Redesigning a nanobody against a Bacteroidota outer membrane beta-barrel protein

The surface this nanobody covers is a patch of loops and neighboring strands on an outer membrane protein beta-barrel domain-containing protein from Bacteroidota. It mixes hydrophobic side chains with polar groups and exposed backbone. All structures and binding outcomes here come from computation, and none has been measured.

Target sequence: MKKLSLIFLMSILFFNANSQVIELTPTYGYQFGAKLGYGPNYLKIQDSGQFGITLGVETYSGLMAEFTYINMSSELRIKDFVFAPFESRLADLNIDWFLIGATRYFKEGKVKPFAGAGLGLVVVSPKNENLEILSNGLSSTTKFAFNFKAGVNIMVSEVVGFKLQGDLFFPVNWAGVYVGPGGASISTGSTVILGGFSGGLVFRIDKN

Starting nanobody: EVQLVESGGGLVQAGGSLRLSCVASGITLSKRFLAWYRQPPGNERDWVATIVNGGTNYADSVKGRFTVSRDNAKNTLYLQMNSLEPEDTATYYCWDLSKDIWGQGTLVTVSS

Here is the predicted structure of the unmutated complex.
């Protein structure tokens, strides 16, 4: 449901763009995980592969408005002297990123360095939970997210090229809202930063 | 919409006691992986205690002095803090692993 709704909303935005150039970029890459220590214990998101697809439309020369979907399949692991004295799997994690954003190409030609940023949502979906440790299991979570990326396209023709890029992904808890007798207040939650790199094929289509 | 709200912080003399509360809405706290963290002024957030499936685990600096517990009827997580020391001064946060959500925090100040 959420994946389909986000794709539909992004499609509506691109249908309203009056652009001559479309880029479609499938990617595959590697995502570094994260370890969250607490005393001598930790929770760990394993390193994983990632795959993605980006649909972009040119809004100005060298500026692409983009929708990006990325999937990561990882594990959540725990080491805790009371609950799991040896590192144990808590769950498989399916992590889906849905981002809208922009990429700026700094040069025309065969070698096109770029930088970009986006914002949207990340959906973290636990699967196959270890119920010996977690009797209630884990819930799916949707968070705001943003990213930065930088890299280079190396075009072999006007239509096809290669992309190499580095990424930083920021899952952000949307503000915690405190409601008390004096009113409500907002704070931002902490964020784990996920870094990675990927490569892919760029298919560039000039609609004219 | 899931929300955790801490309360019960305040100023207390060294050697004193304080009980923090974390009230949940939008989730039921029963049998969840829950934790207390604290952030001393100007420092990183430190783990204090964890509760899951009726089991508890504590940071070495608070063992024997702090007790984490859960009242399922009130949907509330507690941290009983005894024999407080000035180094316990911090903003205390509750956390739920399943939703990866934090409360707003409640300030505890322990004076000499």
């Amino acid at each position: 449901m959420k994946k389909l709704s986000l794709i539909f909303l992004m499609s509506i935005l691109f249908f309203n763009a009056n652009s001559q150039v479309i880029e479609l970029t499938p990617t595959y890459g590697y995502q570094f995980g994260a370890k969250l220590g607490y005393g001598p214990n930790y929770l760990k998101i394993q390193d994983s592969g990632q795959f993605g697809i980006t649909l972009g439309v040119e809004t100005y020369s060298g500026l692409m408005a983009e929708f990006t979907y990325i999937n990561m399949s990882s594990e959540l692991r725990i080491k805790d002297f009371v609950f799991a004295p040896f590192e144990s799997r808590l769950a498989d994690l399916n992590i889906d990123w849905f981002l809208i954003g922009a990429t700026r190409y700094f040069k025309e030609g065969k070698v096109k360095p770029f930088a970009g940023a986006g914002l949207g949502l990340v959906v973290v979906s636990p699967k196959n939970e270890n119920l010996e440790i977690l009797s209630n299991g884990l819930s799916s979570t949707t968070k705001f997210a943003f990213n930065f990326k930088a890299g280079v396209n190396i075009m072999v023709s006007e239509v096809v090229g290669f992309k190499l890029q580095g990424d930083l992904f920021f899952p952000v808890n949307w503000a915690g809202v405190y409601v008390g007798p004096g009113g409500a207040s907002i704070s931002t939650g902490s964020t784990v930063i996920l870094g990675g790199f990927s490569g892919g094929l760029v298919f560039r289509i000039d609609k004219n | 919409e899931v929300q955790l709200v801490e309360s019960g912080g305040g100023l207390v003399q060294a050697g004193g006691s304080l009980r923090l509360s974390c009230v949940a809405s939008g989730i039921t706290l029963s049998k969840r992986f829950l934790a207390w963290y604290r952030q001393p002024p100007g420092n990183e957030r430190d783990w204090v205690a964890t509760i899951v499936n009726g089991g508890t685990n504590y940071a070495d600096s608070v063992k024997g002095r702090f007790t984490v517990s859960r009242d399922n009827a009130k949907n509330t997580l507690y941290l009983q803090m005894n024999s407080l020391e000035p180094e316990d001064t911090a903003t205390y946060y509750c956390w739920d692993l399943s939703k990866d959500i934090w409360g707003q925090g409640t300030l505890v100040t322990v004076s000499s």

Numbering runs sequentially along each chain and follows no antibody scheme. At the start, the binder's F33 in CDR1 rests on target I78 and L134, while T50 and V52 in CDR2 meet target F83. In CDR3, L97 and S98 lie against target L138, and D100 forms a salt bridge with target K143. Each variant is made from the running best and compared with it. Changes always refer to binder residues.

F33W is predicted to impair binding severely. The original phenylalanine sits against target I78 and L134, whereas the tryptophan variant cannot be placed with confidence. The larger ring may not fit this hydrophobic site.

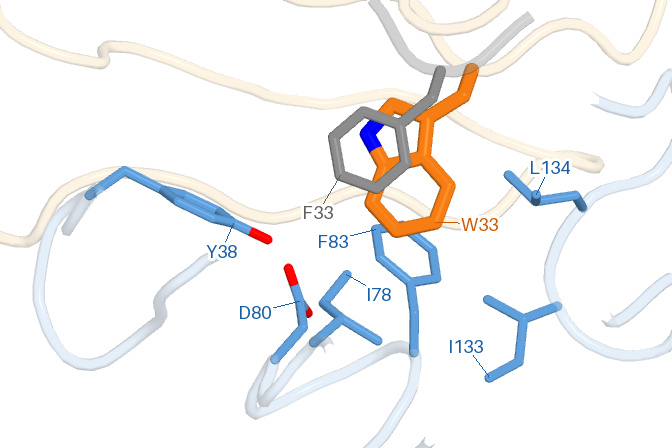
F33W near target I78, F83 and L134, with the old side chain gray, the new one orange and target residues blue. In every panel, a dashed line is a polar contact in that particular model; the text counts only contacts that most of the models share.

K31L/S98F underperforms in silico. K31 in CDR1 lies against target S135, and S98 hydrogen bonds to target S139. Both replacements put hydrophobic groups beside polar partners, but without a reliable model of the complex, neither can be singled out.

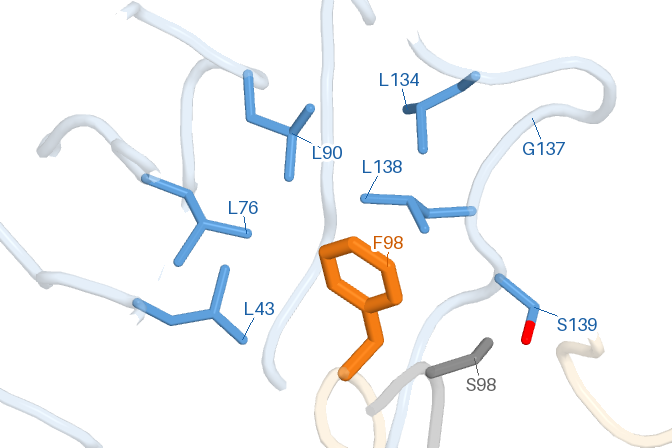
S98F with target L134, G137, L138 and S139.

V52Y/K99S is predicted to bind more tightly and becomes the running best. Among target residues, V52 reaches only F83, while tyrosine adds packing with I133 and L134 and hydrogen bonds to the backbone of I133 and S135. In CDR3, S99 merely grazes target S139 and T141, where lysine leaned on S139. The binder shifts, and its S98 gains a hydrogen bond to the backbone of target G137. Tyrosine's mix of ring and polar tip plausibly suits this site, though the two changes are not tested separately.

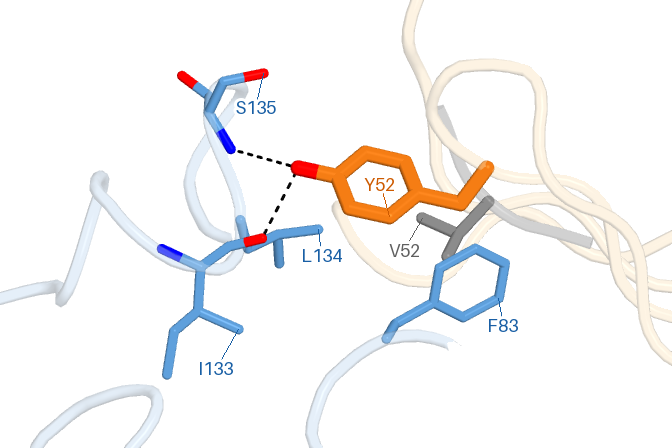
V52Y with target F83, I133, L134 and S135.

N57D/S98A is computed to be strongly unfavorable, and no dependable complex emerges. N57 in CDR2 lies at the edge of contact with target D80, so an aspartate could bring like charges together. Alanine at 98 also removes the hydroxyl available to the backbone of target G137. Either could matter.

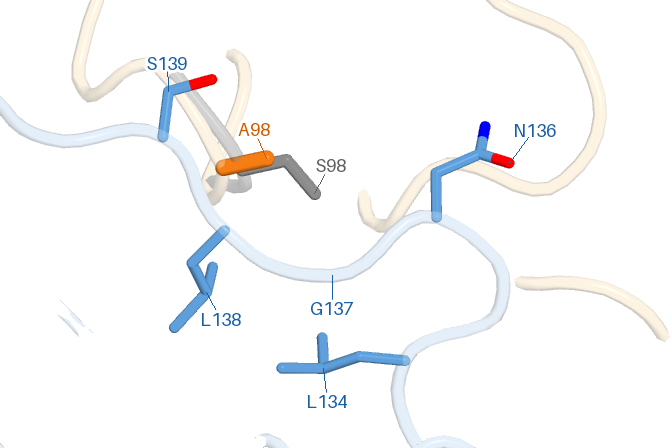
S98A with target N136, G137, L138 and S139.

Y52V/S98F is predicted to bind more weakly. Valine keeps target F83 but gives up tyrosine's hydrogen bonds. The binder adopts a different pose, with F98 among target L76, L93, V124, P126, L138 and T141 and without serine's bonds to G137 and S139. New hydrophobic packing does not guarantee a better prediction.

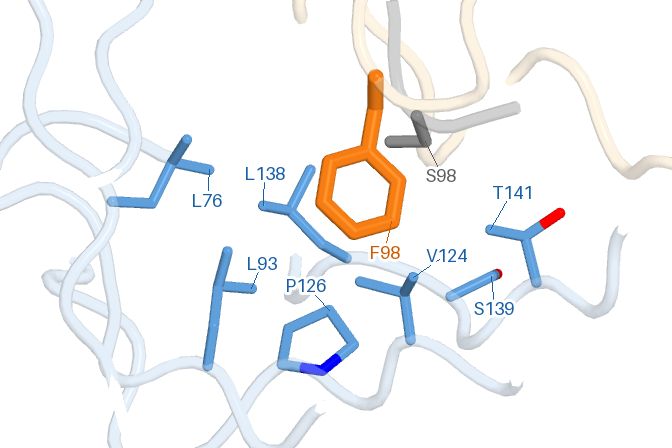
S98F with target L76, L93, V124, P126 and L138, the old binder laid onto the new pose.

S30G/S99G is predicted to be damaging. S30 in CDR1 only brushes target N136, and glycine has no consistent contact there. G99 stays as marginal as S99. The backbone hydrogen bond from binder K31 to target N136 disappears, perhaps because glycine loosens the loop.

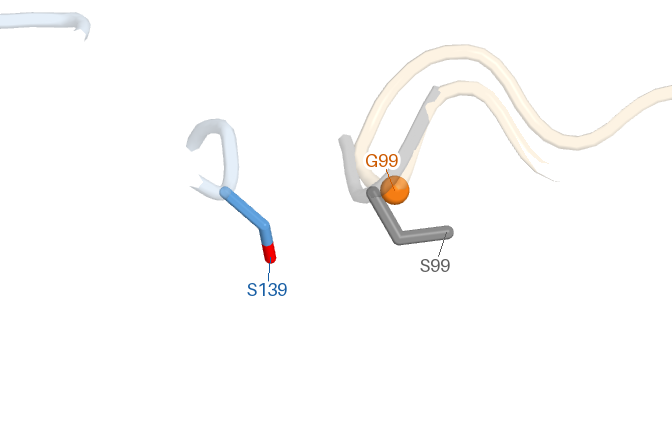
S99G beside target S139.

On its own, S98V underperforms by a wide margin in silico. Serine's hydrogen bonds to target G137 and S139 give way to packing on L138. The pose shifts, and binder L97 leaves target L134 and L138 for L43. A branched, nonpolar side chain appears poorly suited to this stretch of exposed backbone.

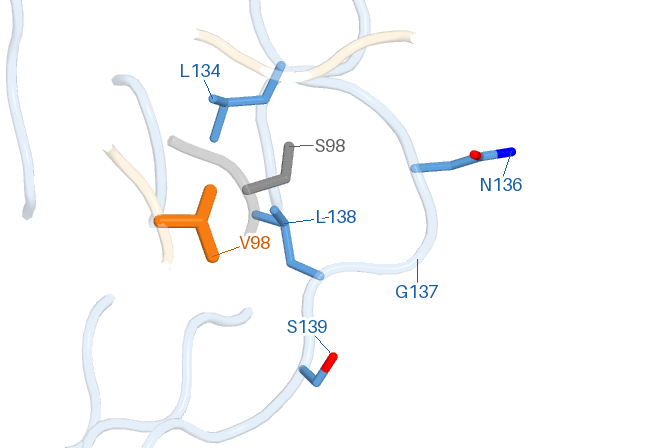
S98V with target N136, G137, L138 and S139.

With L97V/S98F, binding is predicted to be much weaker. Leucine spans target L134 and L138, which the shorter valine may fail to do, and phenylalanine again removes the hydroxyl at 98. The model settles on no convincing arrangement, so these remain inferences.

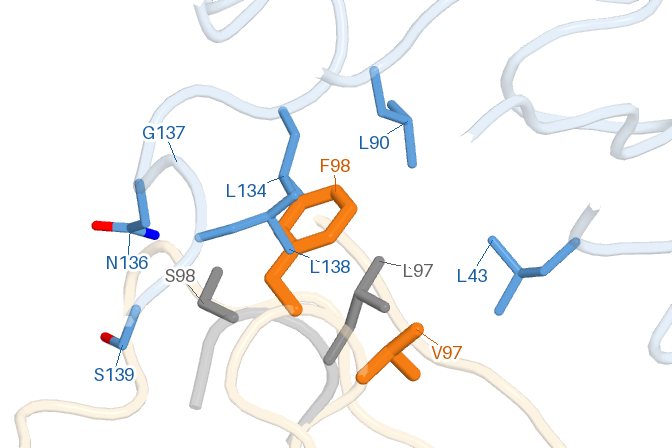
L97V/S98F near target L134, G137, L138 and S139, the variant laid onto the earlier design's pose.

Y52N/G55M outperforms the running best in silico and replaces it. Asparagine retains the contact with target F83 and the hydrogen bond to the I133 backbone, despite losing tyrosine's other contacts. In CDR2, G55 hardly reaches target F83, while methionine covers both V82 and F83. The pose adjusts so that binder F33 regains target L134 and binder T50 regains F83. Fuller cover of this hydrophobic loop is a plausible explanation, although the credit belongs to the pair.

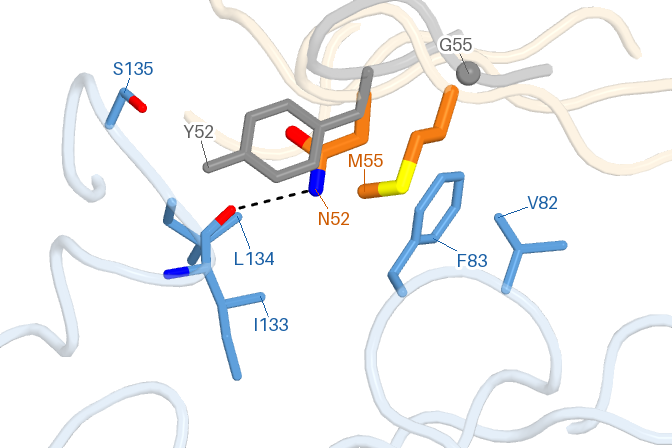
Y52N/G55M with target V82, F83, I133 and L134.

S30D/L97Y is predicted to be highly damaging and yields no trustworthy pose. Tyrosine may be too bulky or polar for leucine's place against target L134 and L138. The new charge at 30, where serine skims target N136, could also contribute.

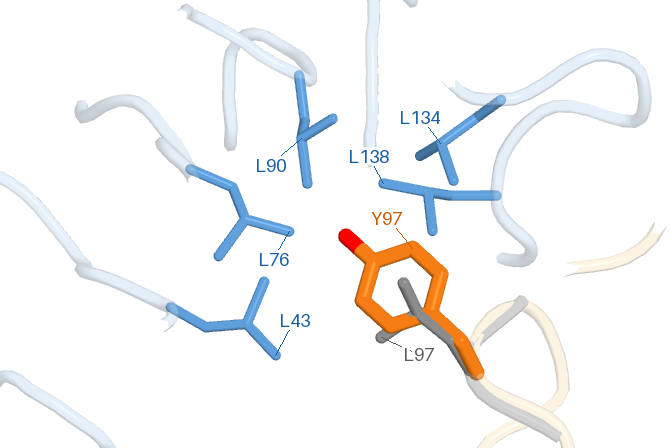
L97Y near target L43, L134 and L138, the variant laid onto the earlier design's pose.

F33Y/S98D is computed to be very unfavorable. F33 now nestles against target I78, F83 and L134, and tyrosine adds a hydroxyl to that nonpolar setting. Aspartate at 98 cannot donate a hydrogen bond as serine can to the backbone of target G137. The new contacts cannot be modelled reliably.

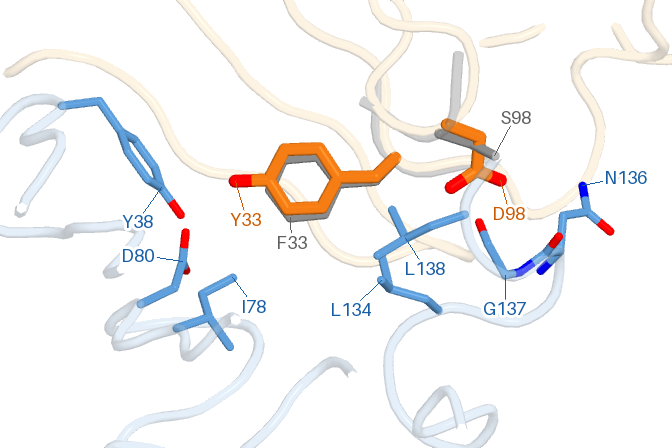
F33Y/S98D near target I78, L134, G137 and L138, the variant laid onto the earlier design's pose.

For T28Y/L97S, the prediction is far weaker binding, with no credible complex. T28 in CDR1 has no lasting contact with the target, whereas L97 packs against target L134 and L138. Trading that hydrophobic side chain for a small polar one is the likelier cause, though it is not isolated.

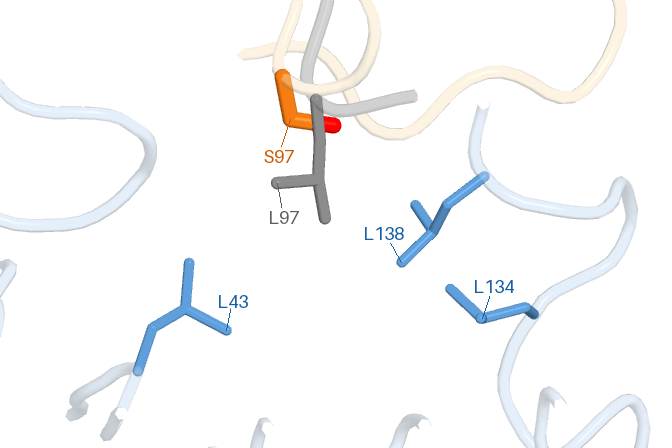
L97S with target L43, L134 and L138.

K31S/N52V is predicted to impair binding. S31 replaces lysine's packing on target S135 with a hydrogen bond and also touches N136. Valine keeps target F83 but drops the bond to the I133 backbone, and as the pose shifts, binder S98 loses its bond to target G137. These losses may outweigh the gain at 31.

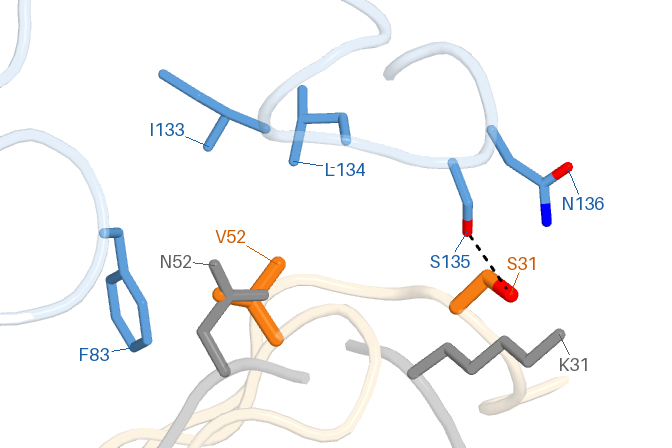
K31S/N52V with target F83, I133, S135 and N136.

S98R is predicted to be advantageous and is carried forward. Serine's bond to target G137 is replaced by one to the N136 backbone, and the long side chain lies along N136, G137, L138 and S139. The backbone pairing with S139 survives, joined by another hydrogen bond to that residue, although binder W102 loses contact with target A175. Arginine seems to suit the loop by supplying both a packing surface and hydrogen bond donors.

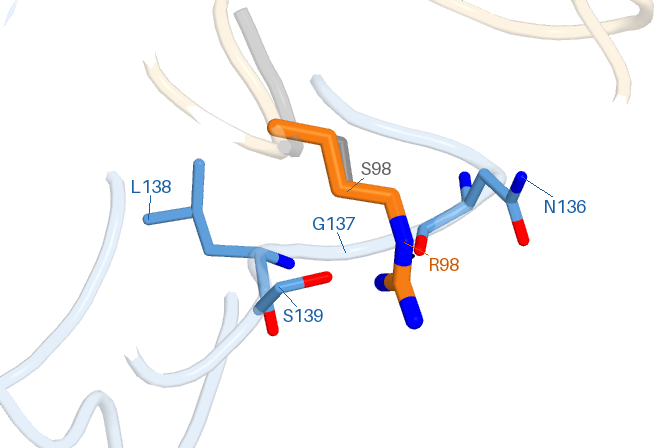
S98R with target N136, G137, L138 and S139.

F33Y alone is predicted to bind far more weakly. Phenylalanine's fit against target I78, F83 and L134 gives way to an uncertain pose. Together with the tryptophan result, this suggests little room for anything larger or more polar. It also means that F33Y could account for the earlier F33Y/S98D outcome without help from the aspartate.

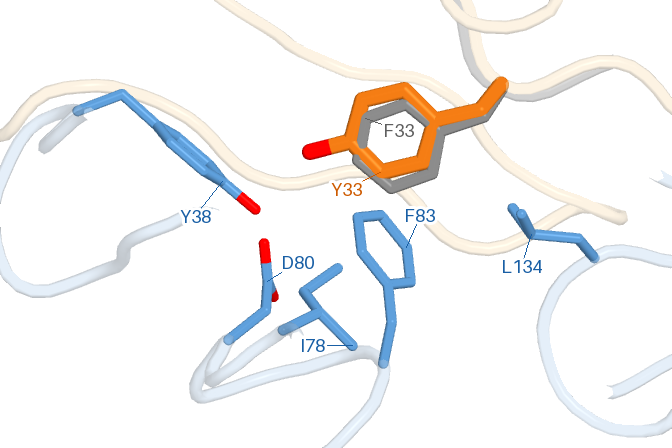
F33Y near target I78, F83 and L134, the variant laid onto the earlier design's pose.

N52K underperforms badly in silico, leaving the binder without a well-defined placement. Asparagine touches target F83 and bonds to the I133 backbone. Size alone is an unlikely explanation, since the earlier design accommodates tyrosine here, so the cost may lie in burying a charge beside F83.

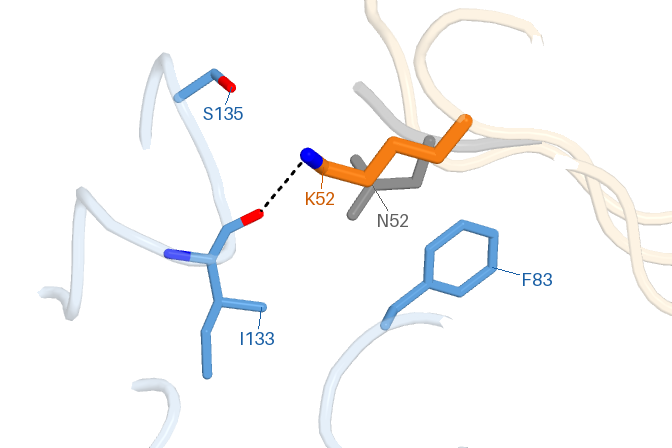
N52K with target F83, I133 and S135.

R98A/D100N is predicted to impair binding greatly. Alanine keeps target L138 and the backbone pairing with S139 but loses arginine's other contacts. Neutral N100 forfeits the salt bridge and scarcely reaches target K143. Binder N53 also loses its bond to target I133, and binder L97 comes off L134 and L138. The damage cannot be divided between the two changes.

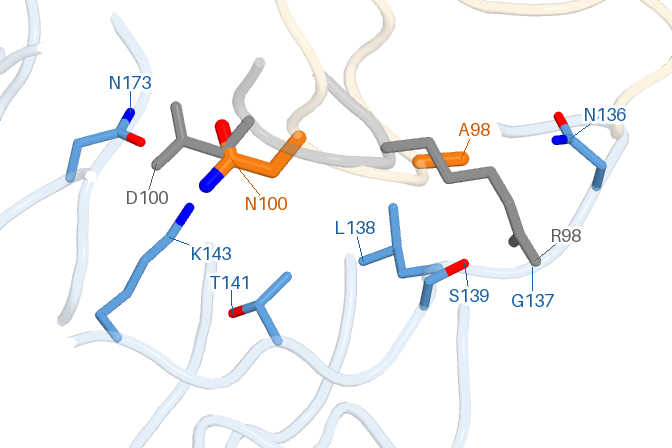
R98A/D100N with target N136, L138, S139 and K143.

The overall best is V52N/G55M/S98R/K99S relative to the start. It is predicted to bind far more tightly than the starting nanobody, with moderate confidence in the modelled interface.

Its sequence: EVQLVESGGGLVQAGGSLRLSCVASGITLSKRFLAWYRQPPGNERDWVATINNGMTNYADSVKGRFTVSRDNAKNTLYLQMNSLEPEDTATYYCWDLRSDIWGQGTLVTVSS

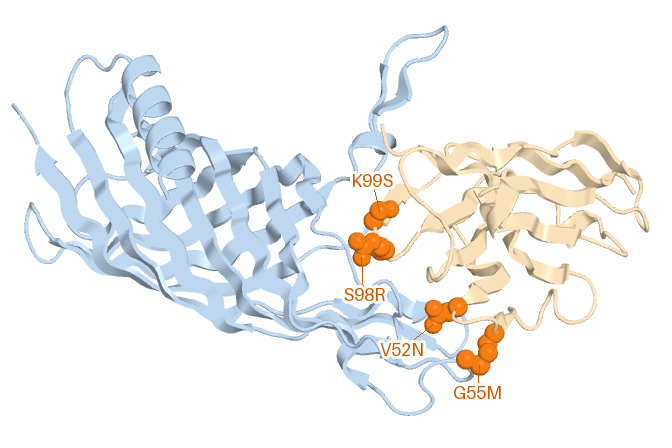
The whole final complex, with the target pale blue, the binder pale orange and side chains that differ from the start as orange spheres.

The predictions favor a binder that fits the target's hydrophobic residues closely and hydrogen bonds to the backbone beside them. Binder position 33 favors phenylalanine against target I78, F83 and L134. Leucine at 97 covers target L134 and L138, though its replacements are tested only in pairs. In CDR2, the favored combination is a neutral hydrogen bonding residue at 52, reaching target I133, with methionine at 55 over target V82 and F83. At 98, arginine is preferred, lying along target N136 to S139.

The modelled interface also retains binder W47 on target Y38 and G39, N53 bonded to target I133 and S135, N57 bonded to target D80, and an acidic residue at 100 opposite target K143. The clearest changes to avoid are tryptophan or tyrosine at 33, lysine at 52 and valine at 98. Paired changes also caution against other nonpolar residues at 98, replacing L97, placing an acid at 57 and neutralizing D100.